The target is a Colicin D immunity protein domain-containing protein from Denitrovibrio, possibly just one domain of it.

Target sequence: MDVFDKMLKEAIRAARDEDLPDSVLEQIKYIYDNKTKFTDISLIDELVERLEDYEPFADVGCGNESYSTADVKRAVENILSR

Starting nanobody, numbered sequentially along the chain: QVQLVESGGGSVQAGGSLRLSCAASGNILSFKQMGWFRQAPGKEREGVAALLIHLEITYYADSVKGRFTVSLDNAKNTVYLQMNSLKPEDTALYYCAASKSLDIFFPLKESSYDYWGQGTQVTVSA

The predicted pose of the binder on its target:
């Protein structure tokens, strides 16, 4: 399973189980469908990491190792703005 | 060039089980998505189950969730639909379908699939 397959699989899981917004899932699907445009794999790896540890309300005031919706959106924006 | 052939249909009493098979004439891994559909007399054809092959993600219609399971046997180039706890309402002609594209938003919609089998009949008696 390549990194783009893993990215999309984790995004689908996050949307089904953790309330990742459909608009974010649509952007990730666009990245998946246009792999040849997105050659900086380190940005894809970062998005995958954030999706794997995604919790939509991850800010409850403890040493938090999870990522919020805003964190995922920022990783997606970094990919798309390049 | 790729053909899909369903088998395993038949008659069974309510509460029984059947396993449908969908054999592909070409490499089944060339598809991204497989689906099972059914059409009861006088009704529109409806999606029952889908498998996103390389992502290993499954979807089920609410009416069959927990009772039906879709799986892939790559060595046999075949997708299965295991149907348990069958009800008379499951009586229908069952179709296997495939696509070379992913539709992650509407995986149970007919328009997402380009390749179709001829169907196999399932009849569930009360």
């Amino acid at each position: 399973m390549d990194v783009f397959d893993k990215m999309l699989k984790e995004a689908i899981r996050a949307a089904r189980d953790e309330d990742l917004p459909d608009s974010v899932l649509e952007q990730i699907k666009y990245i998946y469908d246009n792999k040849t445009k997105f050659t900086d794999i380190s940005l894809i790896d970062e998005l995958v990491e954030r999706l794997e540890d995604y919790e939509p309300f991850a800010d409850v005031g403890c040493g938090n190792e999870s990522y919020s919706t805003a964190d995922v959106k920022r990783a997606v924006e970094n990919i798309l703005s390049r | 060039q790729v053909q899909l052939v369903e088998s395993g249909g038949g008659s069974v009493q309510a509460g029984g089980s059947l396993r449908l098979s969908c054999a592909a004439s070409g490499n089944i891994l060339s598809f991204k998505q497989m689906g099972w559909f059914r059409q009861a007399p006088g009704k529109e054809r409806e999606g029952v189950a889908a498998l996103l092959i390389h992502l290993e993600i499954t979807y089920y219609a609410d009416s069959v969730k927990g009772r039906f399971t879709v799986s892939l046997d790559n060595a046999k180039n075949t997708v299965y639909l295991q149907m348990n706890s069958l009800k008379p309402e499951d009586t229908a002609l069952y179709y296997c379908a495939a696509s070379k594209s992913l539709d992650i938003f509407f995986p149970l919609k007919e328009s997402s699939y380009d390749y179709w089998g001829q169907g196999t009949q399932v009849t569930v008696s009360a």

Every structure and every verdict on binding here comes from a computed prediction of the interface, not from measurement.

## Step 1

What do the binder mutations L55->V in CDR2 and F105->W in CDR3 do together?

The design ranks higher, and both are kept. The larger W105 holds target L25 and E26 and also reaches D22. V55 stays against target D5 and L8 and trades a backbone hydrogen bond to K9 for packing, while binder E56 now meets target M1. Broader packing may explain the gain, but neither mutation is isolated.

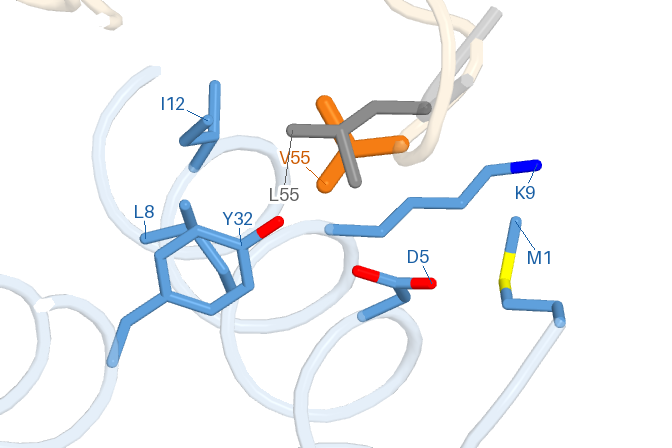
L55->V near target D5, L8 and K9, with the old side chain gray, the new one orange and target residues blue. Each close-up shows one of several predicted models, with close polar atoms joined by dashes; the description keeps to bonds found in a majority of the models.

## Step 2

How does the binder respond to L52->V, I57->T and Y59->S?

The predicted effect is strongly negative. V52 loses a light touch on target I12, T57 only grazes K9, I12 and R16, and S59 hydrogen-bonds to R16 where tyrosine packed against it. Shrinking three side chains at once may leave this patch of target helix poorly covered.

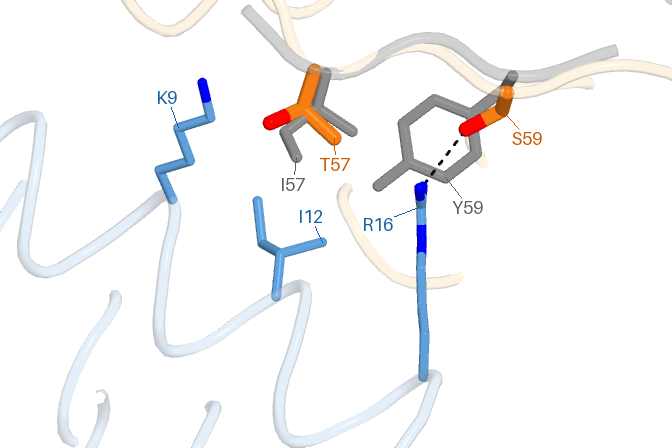
I57->T and Y59->S beside target K9, I12 and R16.

## Step 3

What if the binder takes V55->T and L102->V?

It ranks far lower. T55 keeps target K9 but lets go of D5 and L8, and V102 keeps target K29 but loses Y32. Threonine swaps one of valine's methyl groups for a hydroxyl, probably a poor partner for L8, though either mutation could contribute.

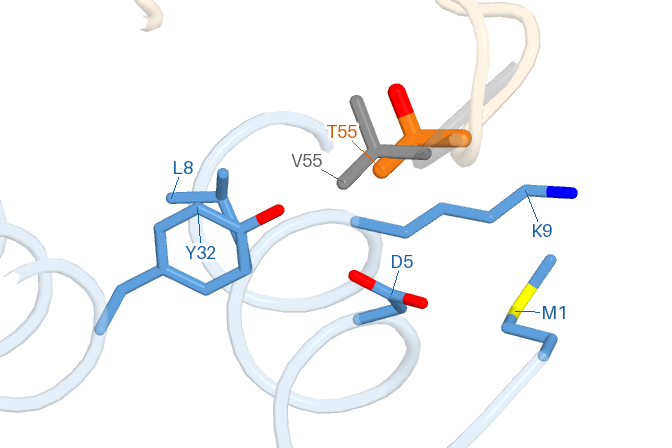
V55->T near target D5, L8, K9 and Y32.

## Step 4

How does an aromatic ring fare in CDR3, with I104->F?

It falls far below the best design so far. F104 retains the isoleucine's contacts with target I12, L25 and K29 and adds L8, so the contacts alone do not explain the drop. The rigid ring may fit awkwardly between the target's helices.

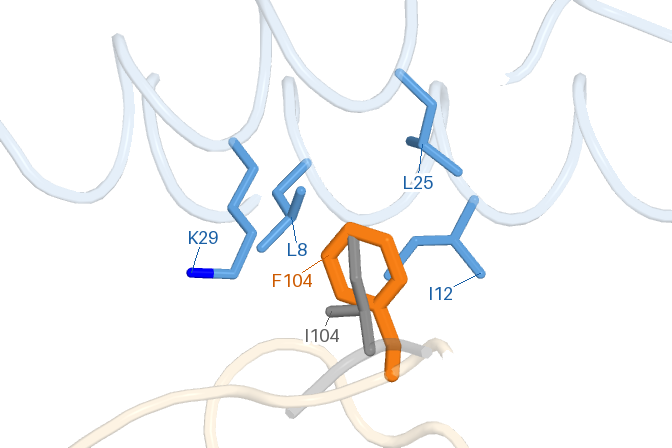
I104->F among target L8, I12, L25 and K29.

## Step 5

What follows from the binder mutations E56->K and I104->L?

The predicted effect is negative. E56 packs against target M1 and forms a salt bridge with K9, and K56 does neither. L104 touches the same residues as isoleucine. The charge reversal is a plausible cause, despite a new salt bridge from binder K32 to target D33, but leucine's shape may also matter.

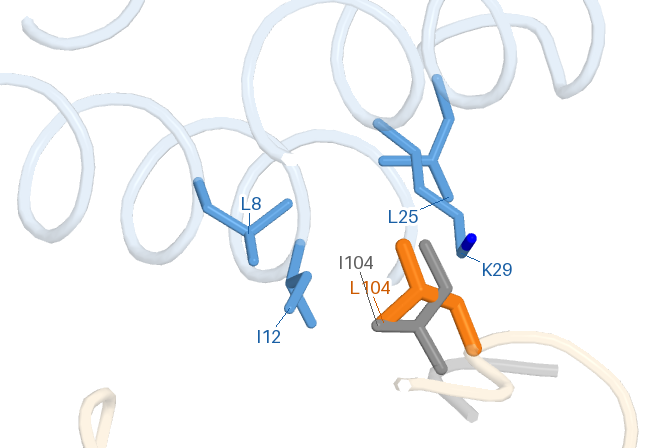
I104->L among target L8, I12, L25 and K29.

## Step 6

Where do Y59->W and W105->E leave the binder?

It ranks far lower, and the complex can no longer be modelled reliably. Beforehand, Y59 rests on target R16, and W105 spans D22, L25 and E26. A glutamate beside two target acids would probably be repelled, and the extra bulk at binder position 59 may add to the trouble.

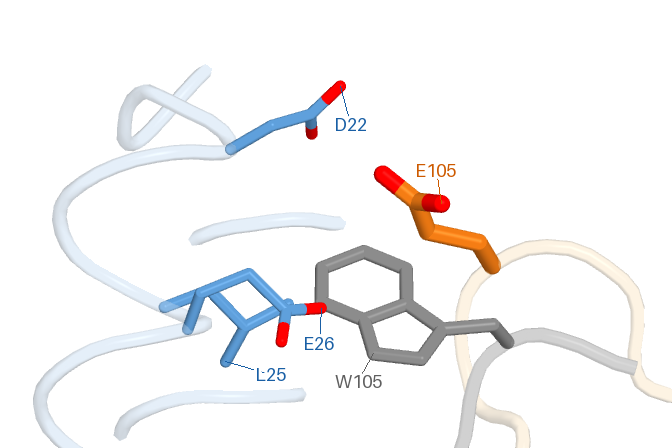
W105->E beside target D22, L25 and E26.

## Step 7

What does the binder mutation I57->T do on its own?

It ranks higher and joins the best design so far. Isoleucine packs against target K9 and I12, whereas threonine only brushes them and R16, and binder V55 loses target D5. These contacts do not account for the gain. The result does suggest that the drop in step 2 comes from the other mutations or from the combination.

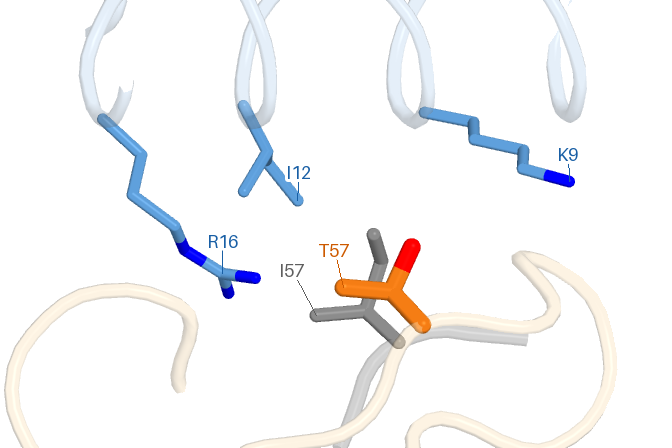
I57->T beside target K9, I12 and R16.

## Step 8

How do L52->K, T57->H and I104->V affect the binder?

The predicted effect is large and negative, leaving no trustworthy placement on the target. All three original residues lie by target I12, and I104 also contacts L8, L25 and K29. Adding charge and bulk beside this largely nonpolar patch while trimming its main partner could disrupt the fit.

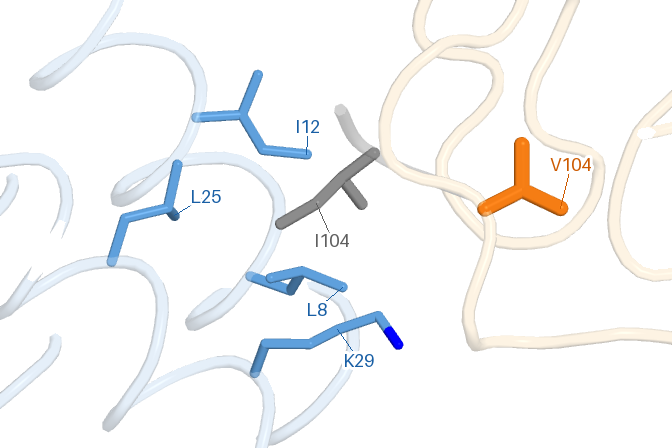
I104->V, laid onto the earlier design's pose, with target L8, I12, L25 and K29.

## Step 9

What happens when the binder carries V55->N and Y59->W?

The design ranks much lower, and its binding geometry is uncertain. V55 packs against target L8 and K9, a job that polar asparagine probably does poorly. Y59 lightly touches target I12 and R16. Tryptophan there has now appeared in two steep drops, though never alone.

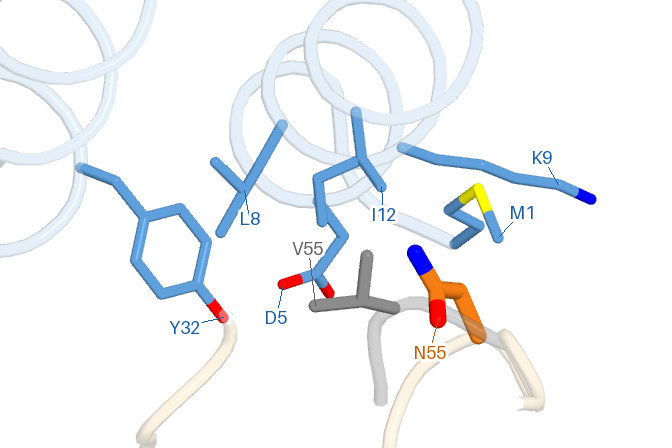
V55->N, laid onto the earlier design's pose, near target L8, K9 and Y32.

## Step 10

What comes of combining T58->D, Y59->F and L102->V in the binder?

The predicted effect is positive, and all three are carried forward. D58 keeps the backbone hydrogen bond to target R16, whose charge it may complement. F59, lacking tyrosine's hydroxyl, settles against target I12, as does binder T57. V102 preserves leucine's backbone hydrogen bond to target K29 and its packing with K29 and Y32, and binder V55 now reaches Y32 too. The fit looks closer, but the credit cannot be divided.

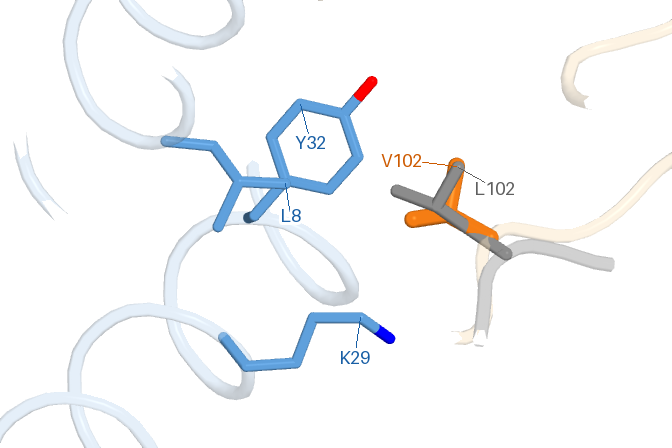
L102->V beside target L8, K29 and Y32.

## Step 11

What does a polar side chain do at binder position 52, with L52->Q?

The design ranks far lower. Both side chains only skim target I12, but contacts change elsewhere: binder T57 loses its packing with I12, and binder V55 and V102 lose target Y32. Leucine may therefore brace the binding loops while making little contact itself.

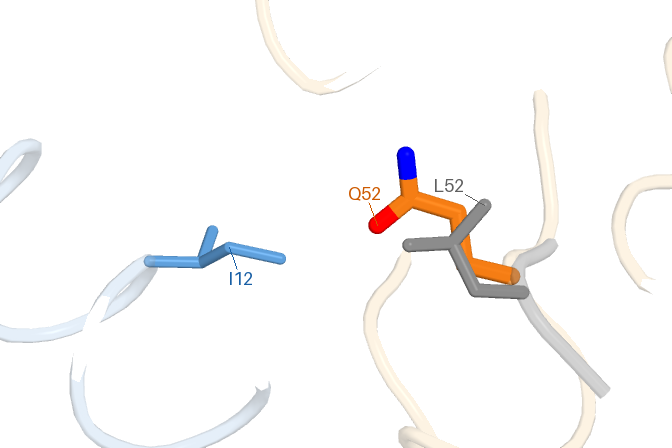
L52->Q near target I12.

## Step 12

What if two binder positions return to their starting residues, through V55->L and W105->F?

The pair ranks lower. L55 gains target D5 but gives up Y32, and F105 holds target L25 and E26 without reaching D22. This agrees with step 1, although the two positions again change together.

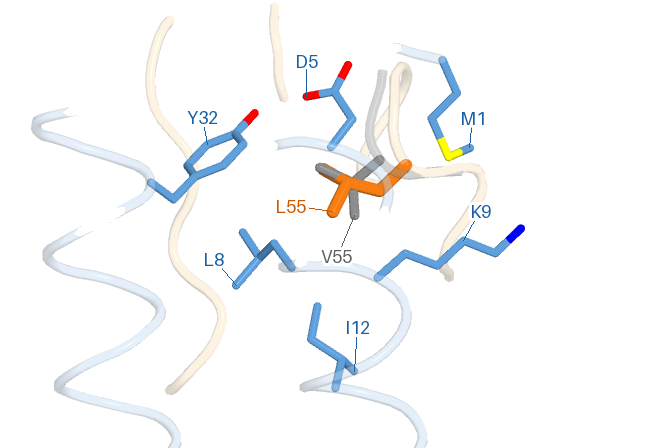
V55->L near target D5, L8, K9 and Y32.

## Step 13

How does the binder fare with V55->T alone?

The predicted effect is negative. T55 contacts target M1, D5 and K9 and makes a backbone hydrogen bond to K9, but it leaves L8 and Y32. Since the two side chains are similar in size, valine's nonpolar surface seems worth more here than the new bond.

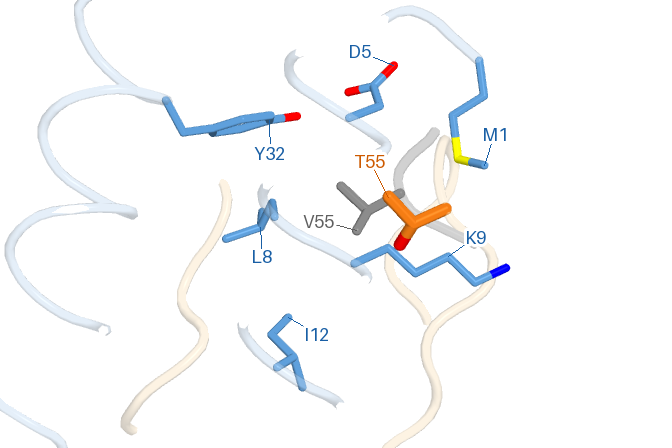
V55->T near target M1, D5, L8, K9 and Y32.

## Step 14

What is the effect of V55->F, V102->D and W105->H in the binder?

It is strongly negative in the prediction, which gives no dependable arrangement of the complex. Three packing sites change at once. Phenylalanine may crowd target L8 and Y32, aspartate brings charge where valine meets K29 and Y32, and histidine offers L25 less surface than tryptophan. Any of these could be responsible.

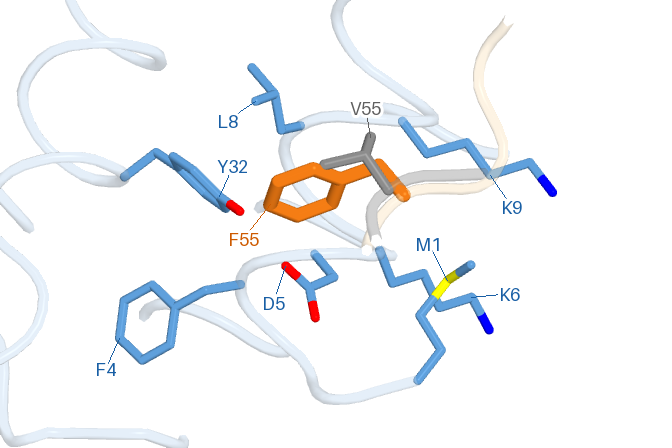
V55->F, laid onto the earlier design's pose, near target D5, L8, K9 and Y32.

## Step 15

How do charged residues in CDR3, V102->E and W105->R, play out?

They rank far below the best design so far. R105 forms a salt bridge with target E26 but loses tryptophan's packing across D22, L25 and E26. E102 keeps target Y32, loses K29 and sits near the like-charged D33. One new ion pair apparently cannot offset the lost packing and likely repulsion.

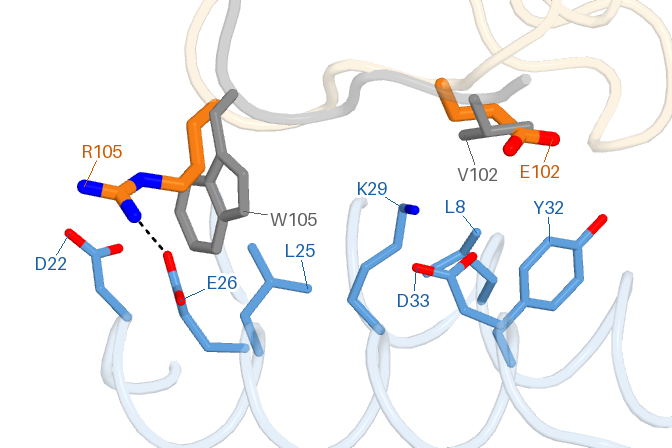
V102->E and W105->R with target D22, L25, E26, K29, Y32 and D33.

## Step 16

What do H54->Q and T57->D bring to CDR2?

The design ranks lower. Like histidine, Q54 makes only glancing contact with target M1 and D5. D57 exchanges packing against target I12 for a salt bridge with R16. Uncovering I12 may cost more than the bridge returns, though a part for Q54 cannot be excluded.

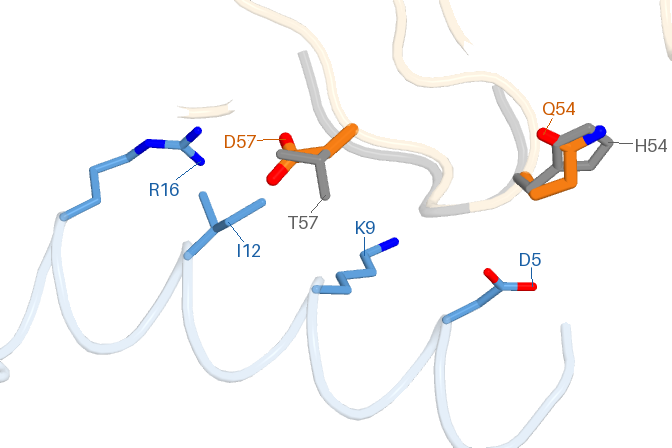
T57->D and H54->Q near target D5, K9, I12 and R16.

## Step 17

Where does the binder stand with V55->L alone?

It ranks lower, so valine stays. Both residues touch target L8 and K9, but leucine contacts D5 in place of Y32. With W105 unchanged, this isolates a preference for valine, perhaps because its compact shape fits better by L8 and Y32.

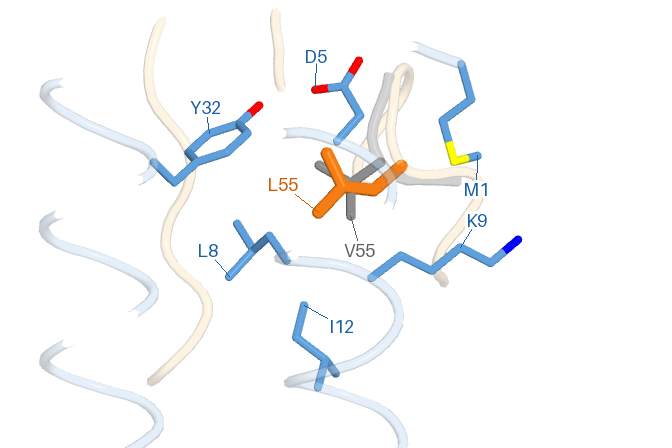
V55->L beside target D5, L8, K9 and Y32.

## What the predictions favor

The best design overall comes from step 10 and ranks far higher than the start, with a confidently predicted interface. It carries L55->V, I57->T, T58->D, Y59->F, L102->V and F105->W.

Final sequence: QVQLVESGGGSVQAGGSLRLSCAASGNILSFKQMGWFRQAPGKEREGVAALLIHVETDFYADSVKGRFTVSLDNAKNTVYLQMNSLKPEDTALYYCAASKSVDIWFPLKESSYDYWGQGTQVTVSA

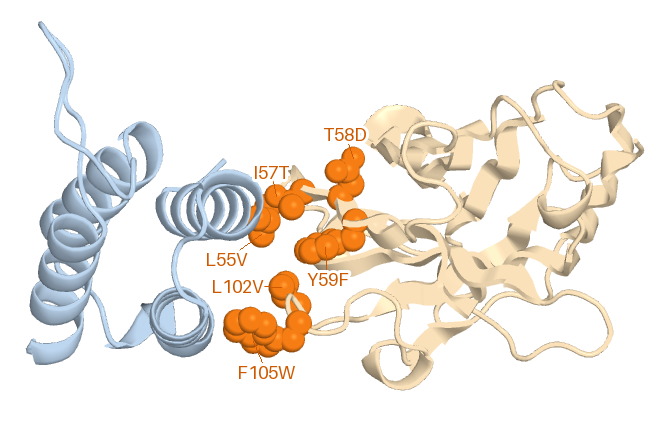
The final complex, with the target pale blue, the binder pale orange and side chains that differ from the start as orange spheres.

The predictions favor closely fitted, mostly nonpolar side chains over target L8, I12, L25 and Y32. In the binder's CDR2, that means a compact valine at 55, threonine at 57 and a supporting leucine at 52. In CDR3, I104 spans both target helices. The broad ring of W105, the acidic E56, F59 against target I12, and D58 and V102 with their backbone hydrogen bonds to target R16 and K29 complete the interface, although none of these is tested alone.

The predictions argue against polar residues at binder positions 52 and 55, leucine at 55 and phenylalanine at 104. Combined mutations also cast doubt on lysine at 56, tryptophan at 59 and charges at 57, 102 and 105. On this target, designs that give up packing rank lower even when they gain a salt bridge.